# Reading an antibody interface with a bacterial RimI-like enzyme

The surface covered by this antibody Fv takes in one face of a helix, a small stretch of strand and the neighbouring loops. It belongs to a bacterial ribosomal protein S18 acetylase RimI-like enzyme. All structures and binding outcomes here come from computation, and none has been measured in a laboratory.

Target sequence: METLRELLIEDYEQCMELWGNTEGMALSDADSKESIYRYLVRNPGMSFVATEGDRVIGTILCGHDGRRGYIYHVAVDTAYRGRAIGQKLAKAGLDKLREEGIAKCHIMVIEENEIGNYFWAKSGWSRRDGILLYSSNT

Starting Fv: VH: QVQLVQSGAEVKKPGASVKVSCKASGYTFTNHLMHWVRQAPGQGLEWMGRIIPHAGLTKYAPRLQDRVTMTRDTSTSTVYMELSSLRSEDTAVYYCARFNRWSGLKPYWGQGTTVTVSS VL: DVVMTQSPLSLPVTLGQPASISCKSSQSLQSYGGVNSLNWFQQRPGQSPRRLIYEASNLDSGVPDRFSGSGSGTDFTLKISRVEAEDVGVYYCMQDFEYPFTFGQGTRLEIK

Computed backbone of the complex, before any changes:
């Protein structure tokens, strides 16, 4: 039986193993140990792991900028699919955002990630059309 | 298309070291694990270890952990496997492989690098 | 380490006939979620290995459907319904349940 608990920096190696094995997961310089630590300090208590014993089998990174919530790296070990673990993780993140007074949360999904897009649509999230995401290096 | 191109064949003396490279192209190098597998002449496959290129995190087969080092250079999308204190038993073809654990993603293999250890 | 044992080690088969390869693991490869971490690879002469089956029974893309995998826990089987000339090579089972990953000894398939 899986347990949800706060994601801690001590989980980093297991998270990286899961993320590197997850189809559709994009990793960047924002996913270094130092960057993840900074993210967790800025967003305390908002990110979660799902565990089976000591093994991390699911993740969510969750935070906000004071206006909107953002979720990253929702991943579930494929051996544990069909148990709604991803939905439980998303709910835990949304609950924390609501406690922080944040009424709306966004997720960015790669267009070609069929599994991810199906998951969010089936989970009742609304796709936003007519918005472009622009990026620039700082 | 995914391609893994390995460095060329090596001939070494016992006691030396060898460093084999594996250059990846056709995908985002840091999003996947890289494994090393070797095959002695006429023998089966032996898993040597893996590296998570994004973080440089490694795990090695216990039989080899005192002699093997895996590294990567993210700027060139290249993984390296170094095996020290070579013995005649290390004569093998060495493969890099992009292989995701518990995944339906198709594995991709390098062409293999023959390392010959002889006196 | 998980020991993987294949049988037979040599498998001569008449063209067009079925073939079956057994793989046994020294411990269960089944996760709590019911997924078996067992792969089947084919290595044709002079080539790098190619995965045929993952999670015991799922065909990789581009693999002909005359290949099938079955089994759970510690006992697994690769079947070829009708052997073709291109199937000559060595077949390996491999577990990715836990590190270190381990392979069976290989089964050499030949046309007799």
């Amino acid at each position: 039986m899986e347990t949800l608990r706060e994601l801690l920096i001590e989980d980093y190696e297991q998270c990286m193993e899961l993320w590197g094995n997850t189809e559709g997961m994009a990793l960047s310089d924002a996913d270094s140990k130092e960057s993840i630590y900074r993210y967790l300090v800025r967003n305390p208590g908002m990110s979660f792991v799902a565990t089976e014993g000591d093994r991390v089998i699911g993740t969510i990174l969750c935070g906000h900028d004071g206006r909107r919530g953002y979720i990253y790296h929702v991943a579930v070990d494929t051996a544990y699919r069909g148990r709604a673990i991803g939905q439980k993780l998303a709910k835990a993140g949304l609950d924390k955002l609501r406690e922080e007074g944040i009424a709306k949360c966004h997720i960015m999904v790669i267009e070609e990630n069929e599994i991810g897009n199906y998951f969010w649509a089936k989970s009742g999230w609304s796709r936003r059309d007519g918005i472009l995401l622009y990026s620039s290096n700082t | 298309q995914v391609q893994l191109v390995q460095s060329g064949a090596e001939v070494k003396k016992p006691g030396a070291s060898v460093k084999v490279s594996c250059k990846a192209s056709g995908y985002t190098f840091t999003n996947h694990l890289m494994h090393w597998v070797r095959q002695a002449p006429g023998q089966g496959l032996e898993w040597m270890g893996r590296i998570i290129p994004h973080a440089g995190l490694t795990k090695y087969a216990p039989r080899l952990q005192d002699r093997v080092t895996m590294t990567r250079d993210t700027s060139t999308s290249t993984v390296y496997m170094e095996l020290s204190s070579l013995r005649s038993e290390d004569t093998a073809v060495y493969y890099c492989a992009r292989f995701n654990r518990w995944s339906g993603l198709k594995p991709y293999w390098g062409q293999g690098t023959t390392v010959t250890v002889s006196s | 380490d998980v020991v993987m044992t294949q049988s037979p080690l040599s498998l001569p088969v008449t063209l067009g006939q079925p073939a079956s390869i057994s793989c046994k693991s020294s411990q269960s490869l089944q996760s709590y979620g019911g997924v078996n971490s067992l792969n089947w690879f084919q290595q044709r002469p002079g080539q790098s290995p190619r995965r045929l089956i993952y999670e015991a029974s799922n065909l990789d893309s581009g693999v002909p459907d005359r290949f099938s995998g079955s089994g759970s826990g510690t006992d697994f089987t690769l079947k070829i319904s009708r052997v073709e000339a291109e199937d000559v090579g060595v077949y390996y089972c491999m577990q990715d349940f836990e590190y270190p990953f381990t392979f069976g000894q290989g089964t050499r398939l030949e046309i007799k």

Binder residues carry H: for the heavy chain or L: for the light chain, while target residues have no prefix. Numbering runs sequentially along each chain. Each candidate is made from the running best, initially the starting Fv, and compared with it.

## H:R101L and H:L105I

What follows from these two replacements in CDR-H3? The candidate is predicted to bind far worse and is set aside.

In the running best, H:R101 forms a salt bridge with E17 and hydrogen-bonds through its backbone to N21, while H:L105 rests against E23. The candidate cannot be placed reliably on the target. Losing the arginine seems the larger disturbance, but neither replacement is tested alone.

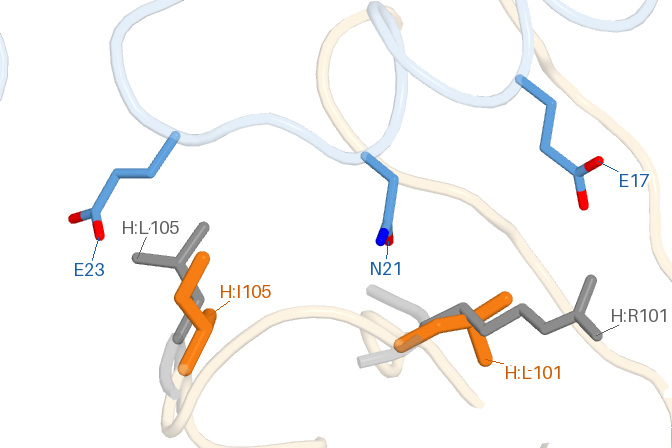
H:R101L and H:L105I near E17, N21 and E23, with old side chains in gray, new ones in orange and target residues in blue. Each close-up shows one of several predicted models, with close polar atoms joined by dashes; the text counts only contacts that most of the models share.

## H:R50D and L:Y32L

How does the Fv fare with aspartate in CDR-H2 and leucine in CDR-L1? Predicted binding is far worse, so the running best stands.

H:R50 pairs with E17, and L:Y32 lies against E52, Y80 and R83. The candidate yields no trustworthy bound arrangement. Repulsion between the aspartate and E17 is plausible, though the leucine may also contribute.

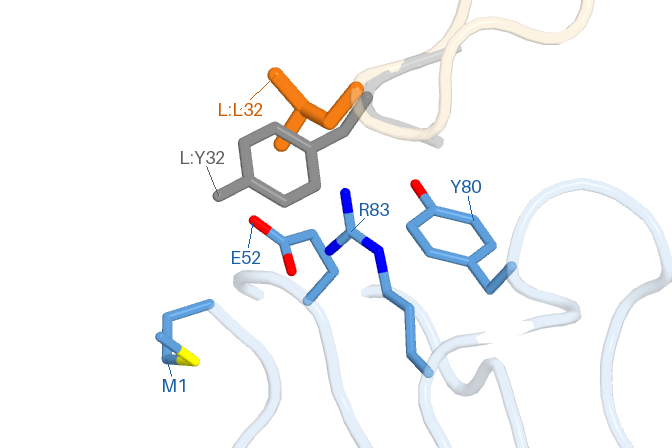
L:Y32L, laid onto the earlier design's pose, beside M1, E52, Y80 and R83.

## L:Y32S

What if that CDR-L1 tyrosine alone becomes serine? This candidate is predicted to bind better and becomes the running best.

Where the ring leans on E52, Y80 and R83, serine hydrogen-bonds to E52 and R83. A small hydroxyl side chain appears to suit this charged pair better than a bulky aromatic one.

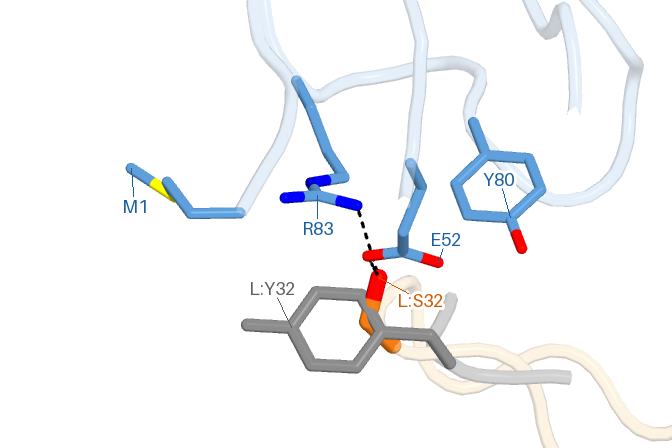
L:Y32S with M1, E52, Y80 and R83.

## H:W102N and L:F97W

What happens when CDR-H3 gives up a tryptophan and CDR-L3 receives one? The pair is predicted to bind better, and both replacements are carried forward.

H:N102 keeps the backbone hydrogen bond to T78 but lacks the tryptophan's contact with D77. L:F97 only grazes R55, whereas L:W97 lies against it and adds a hydrogen bond from its own backbone. H:L105 also slips away from E23. A broad ring against arginine is often favorable, but the gain cannot be assigned to either replacement.

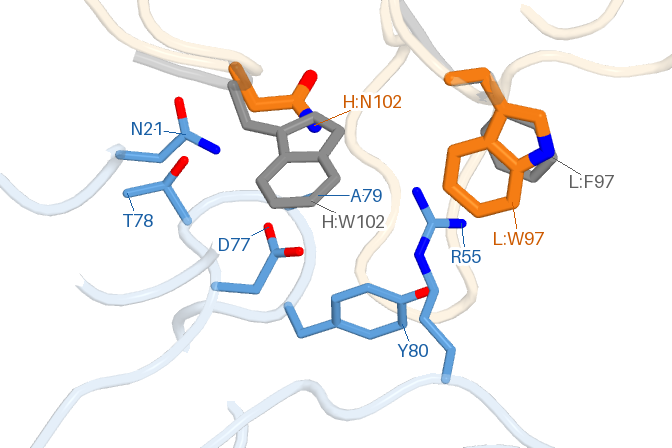
H:W102N and L:F97W among N21, R55, D77, T78, A79 and Y80.

## H:L33N

How does asparagine compare with leucine at this CDR-H1 position? It is predicted to bind far worse, and leucine stays.

H:L33 covers G20 and N21 on the helix. Asparagine trades that packing for a hydrogen bond to N21, and H:L105 regains contact with E23. Glycine leaves the helix surface open, so a close nonpolar fit there is probably worth more than the new bond.

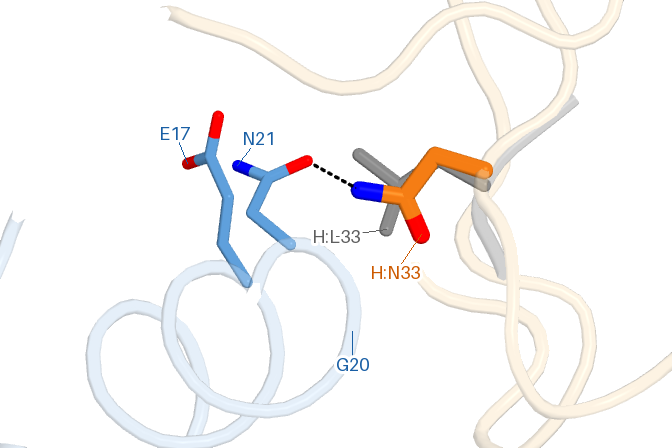
H:L33N next to E17, G20 and N21.

## H:H54L

What does leucine do in place of the CDR-H2 histidine? Modelled binding is better, making this the new running best.

Both side chains nestle among M16, L27, S28 and D31, but only histidine hydrogen-bonds to the S28 backbone. Leucine's hydrophobic match with M16 and L27 likely outweighs the lost bond.

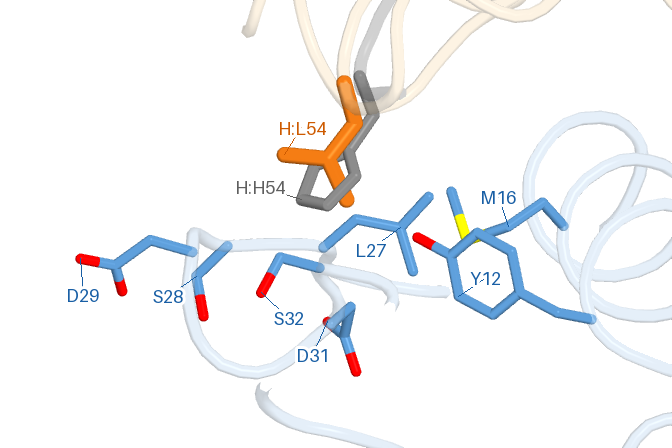
H:H54L with nearby target residues including M16, L27, S28 and D31.

## L:V35Y

Does it matter if this CDR-L1 valine becomes tyrosine? Predicted binding is about the same, and valine is retained.

Valine touches A79, and tyrosine reaches R81 as well. The wider contact brings no evident benefit.

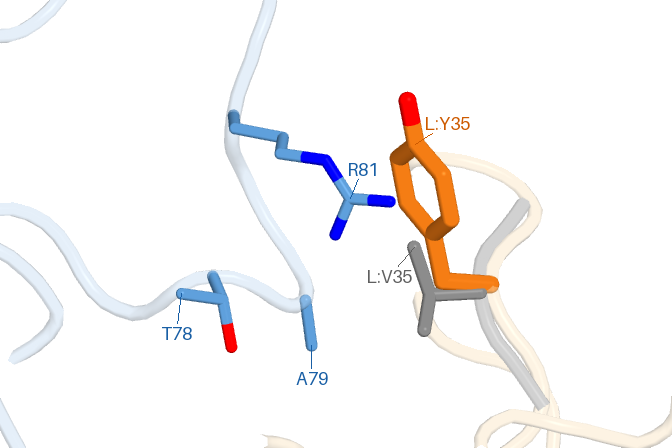
L:V35Y beside T78, A79 and R81.

## H:L57I

What comes of exchanging a CDR-H2 leucine for its isomer? The candidate is expected to bind about equally well, leaving the running best unchanged.

Either residue sits against Y12, E13 and M16. This part of the helix seems to accept both branching patterns.

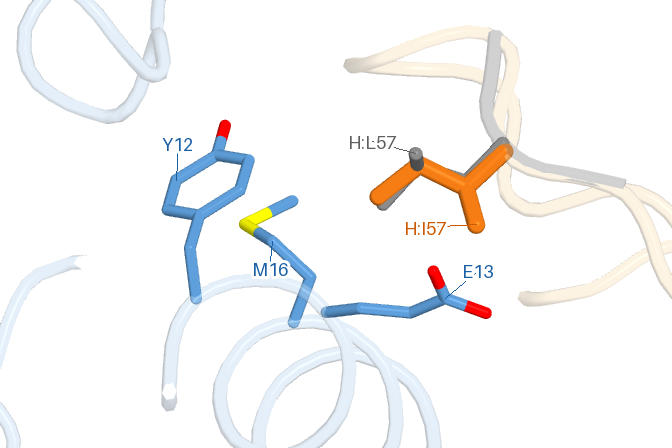
H:L57I against Y12, E13 and M16.

## H:L57D

And if the same leucine becomes aspartate? That candidate is predicted to bind far worse and is dropped.

Packing against Y12, E13 and M16 gives way to a negative charge near E13. H:N31 also loses contact with A26, and H:A55 with Y12. Since isoleucine is tolerated, lost nonpolar cover and charge repulsion are the likely causes.

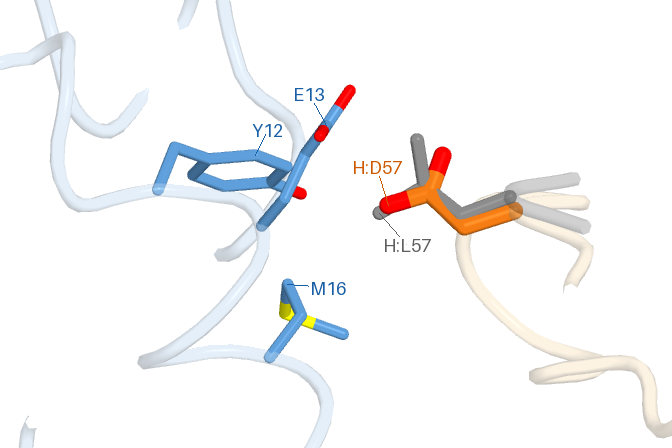
H:L57D against Y12, E13 and M16.

## L:G33Y

What is the effect of tyrosine at this CDR-L1 glycine? Computed binding hardly changes, so glycine remains.

Glycine only skims A79 and R83. Tyrosine hydrogen-bonds to E2 and meets Y80 and I85, but L:S32 loses its bond to R83. The gains and the loss may cancel.

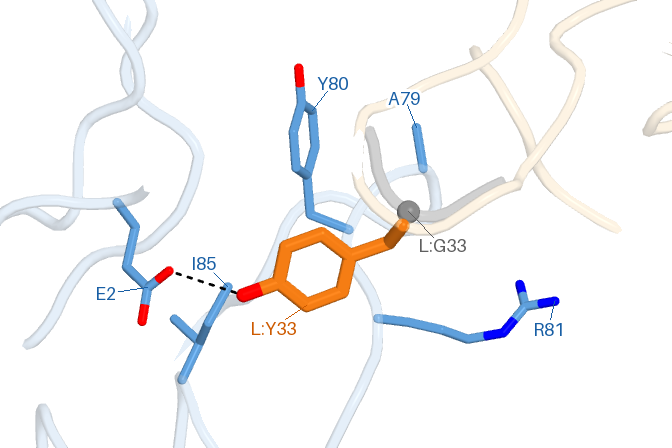
L:G33Y among E2, A79, Y80, R81 and I85.

## H:R50E

How does reversing this CDR-H2 charge play out? The Fv is predicted to bind worse, and arginine is kept.

In the running best, H:R50 forms salt bridges with E13 and E17. Glutamate removes them and puts a like charge near E17, a probable source of repulsion. H:K59 picks up a salt bridge with E17, which may soften the penalty.

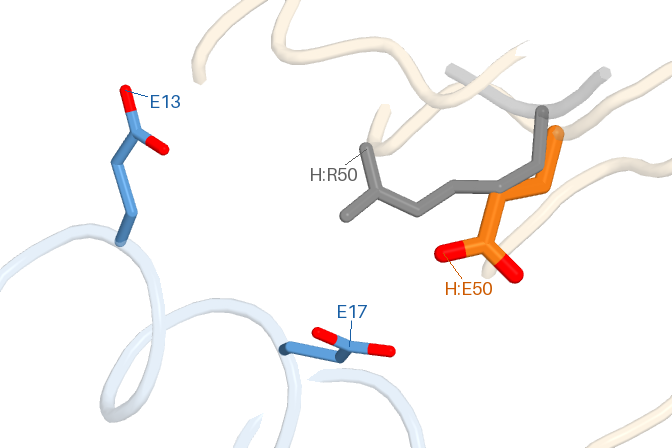
H:R50E facing E13 and E17.

## H:L54E and L:G33P

What results from glutamate in CDR-H2 together with proline in CDR-L1? Binding is predicted to be far worse, and neither is adopted.

H:E54 still meets M16, L27 and S28 and bonds to the D29 backbone, but loses D31. Proline makes no lasting contact where glycine made faint ones. Nearby, L:S32 loses its bond to E52 and gains one to the A79 backbone, the L:S31 backbone bonds to R83, and H:N102 reaches A79. A charge among hydrophobic residues, a rearranged CDR-L1, or both could be responsible.

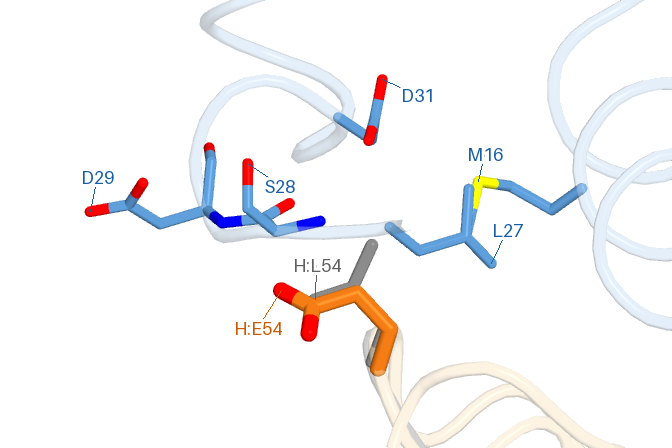
H:L54E with M16, L27, S28, D29 and D31.

## L:G33A and L:W97Y

Where do alanine in CDR-L1 and tyrosine in CDR-L3 leave the design? It is predicted to bind about as well as before, and the running best holds.

Alanine settles against Y80 and R83, more contact than glycine offers, while tyrosine keeps little of the tryptophan's contact with R55. These effects may offset each other, or both may be small.

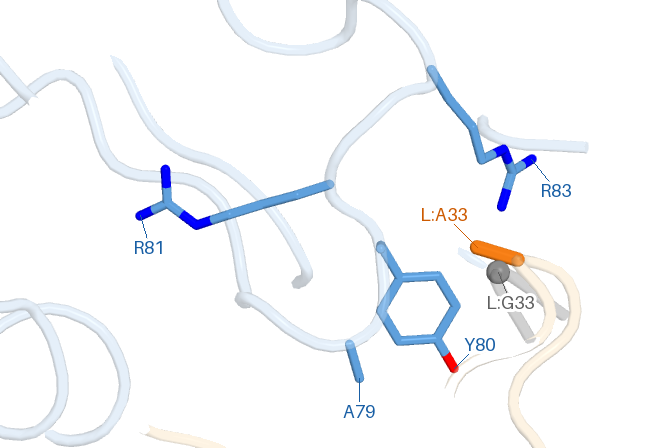
L:G33A near A79, Y80, R81 and R83.

## H:N102L

How does leucine perform at this CDR-H3 position? The prediction is essentially level, so asparagine stays.

The backbone bond to T78 persists, and leucine adds contact with A79. H:R101 switches its salt bridge from E17 to D77, H:L105 returns to E23, and H:L54 loses L27. Tryptophan, asparagine and leucine all support the T78 bond, which may explain this position's tolerance.

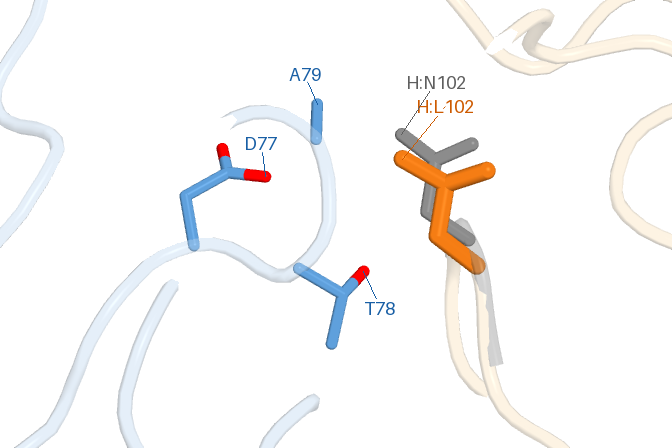
H:N102L beside D77, T78 and A79.

## H:L105R

What does arginine bring further along CDR-H3? Predicted binding is much the same, and the replacement is not kept.

Leucine merely brushes E23, whereas arginine lies along it and hydrogen-bonds to the N21 backbone. The contacts do not explain why no gain follows.

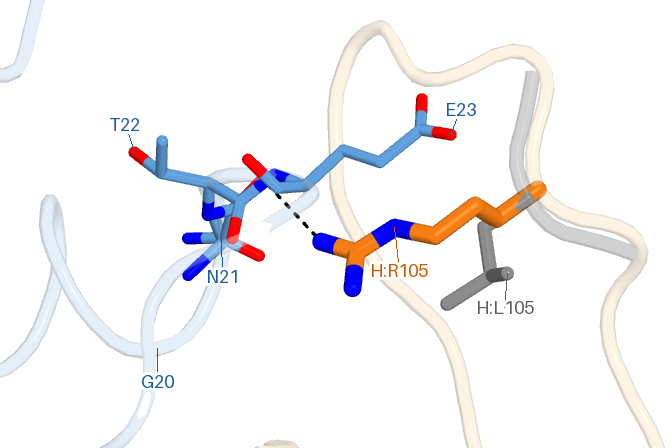
H:L105R with G20, N21, T22 and E23.

## H:R50Y

What if the CDR-H2 arginine becomes tyrosine? The two are predicted to bind similarly, and arginine remains.

The salt bridges with E13 and E17 disappear, but tyrosine rests on E17 and hydrogen-bonds to it. Taken with the acidic replacements, this suggests that the position needs a partner for E17, though not necessarily a charged one.

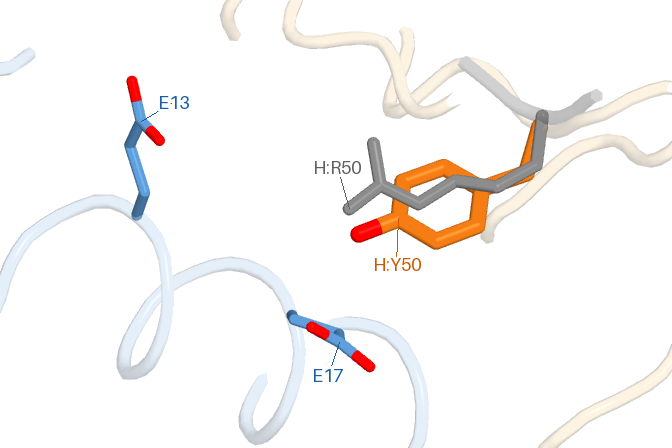
H:R50Y facing E13 and E17.

## H:T30L and L:S32Y

How does leucine in CDR-H1 combine with tyrosine in CDR-L1? The candidate is predicted to bind worse and is set aside.

Threonine and leucine alike scarcely reach L27. L:Y32 exchanges the serine's hydrogen bonds for packing against M1, E52 and R83, and H:L54 loses L27. The tyrosine is the likelier cause, because the reverse replacement alone improves predicted binding.

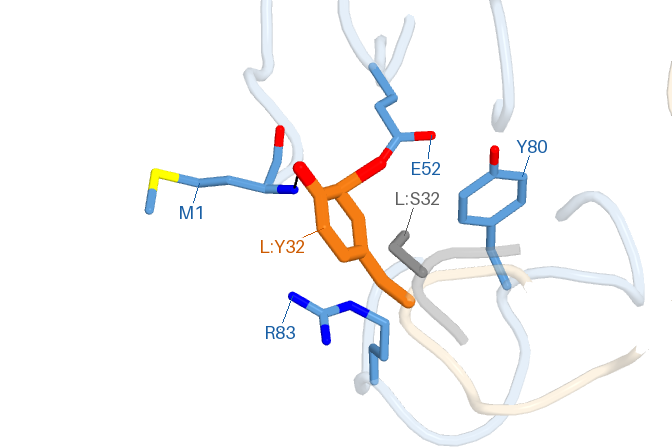
L:S32Y with M1, E52, Y80 and R83.

## The resulting design

The overall best carries L:Y32S, H:W102N, L:F97W and H:H54L. It is predicted to bind far better than the starting Fv, with a confidently modelled interface.

Final Fv: VH: QVQLVQSGAEVKKPGASVKVSCKASGYTFTNHLMHWVRQAPGQGLEWMGRIIPLAGLTKYAPRLQDRVTMTRDTSTSTVYMELSSLRSEDTAVYYCARFNRNSGLKPYWGQGTTVTVSS VL: DVVMTQSPLSLPVTLGQPASISCKSSQSLQSSGGVNSLNWFQQRPGQSPRRLIYEASNLDSGVPDRFSGSGSGTDFTLKISRVEAEDVGVYYCMQDWEYPFTFGQGTRLEIK

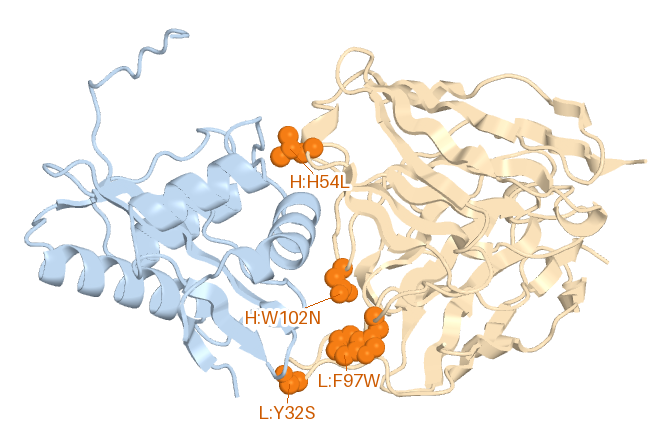
The whole final complex, with the target in pale blue, the binder in pale orange and side chains that differ from the start as orange spheres.

## What this target wants from a binder

Along the helix and adjoining loop, the predictions favor nonpolar side chains: leucine at H:33 over G20 and N21, leucine at H:54 beside M16 and L27, and leucine or isoleucine at H:57. For the acidic E17, they favor arginine or tyrosine at H:50, with H:R101 and L:Y99 also engaging it in the model.

Across the strand and nearby loop, they favor a small hydrogen-bonding serine at L:32 for E52 and R83. Tryptophan at L:97 covers R55, although its benefit is seen only together with H:W102N. The recurring contact at H:102 uses the backbone, and enlarging L:33, L:35 or H:105 adds contacts without a predicted gain.

The predictions argue against acidic residues near E13 and E17, asparagine at H:33, tyrosine at L:32, and the combinations of H:L54E with L:G33P and H:R101L with H:L105I. On this surface, an added hydrogen bond is not expected to make up for lost nonpolar packing against the helix.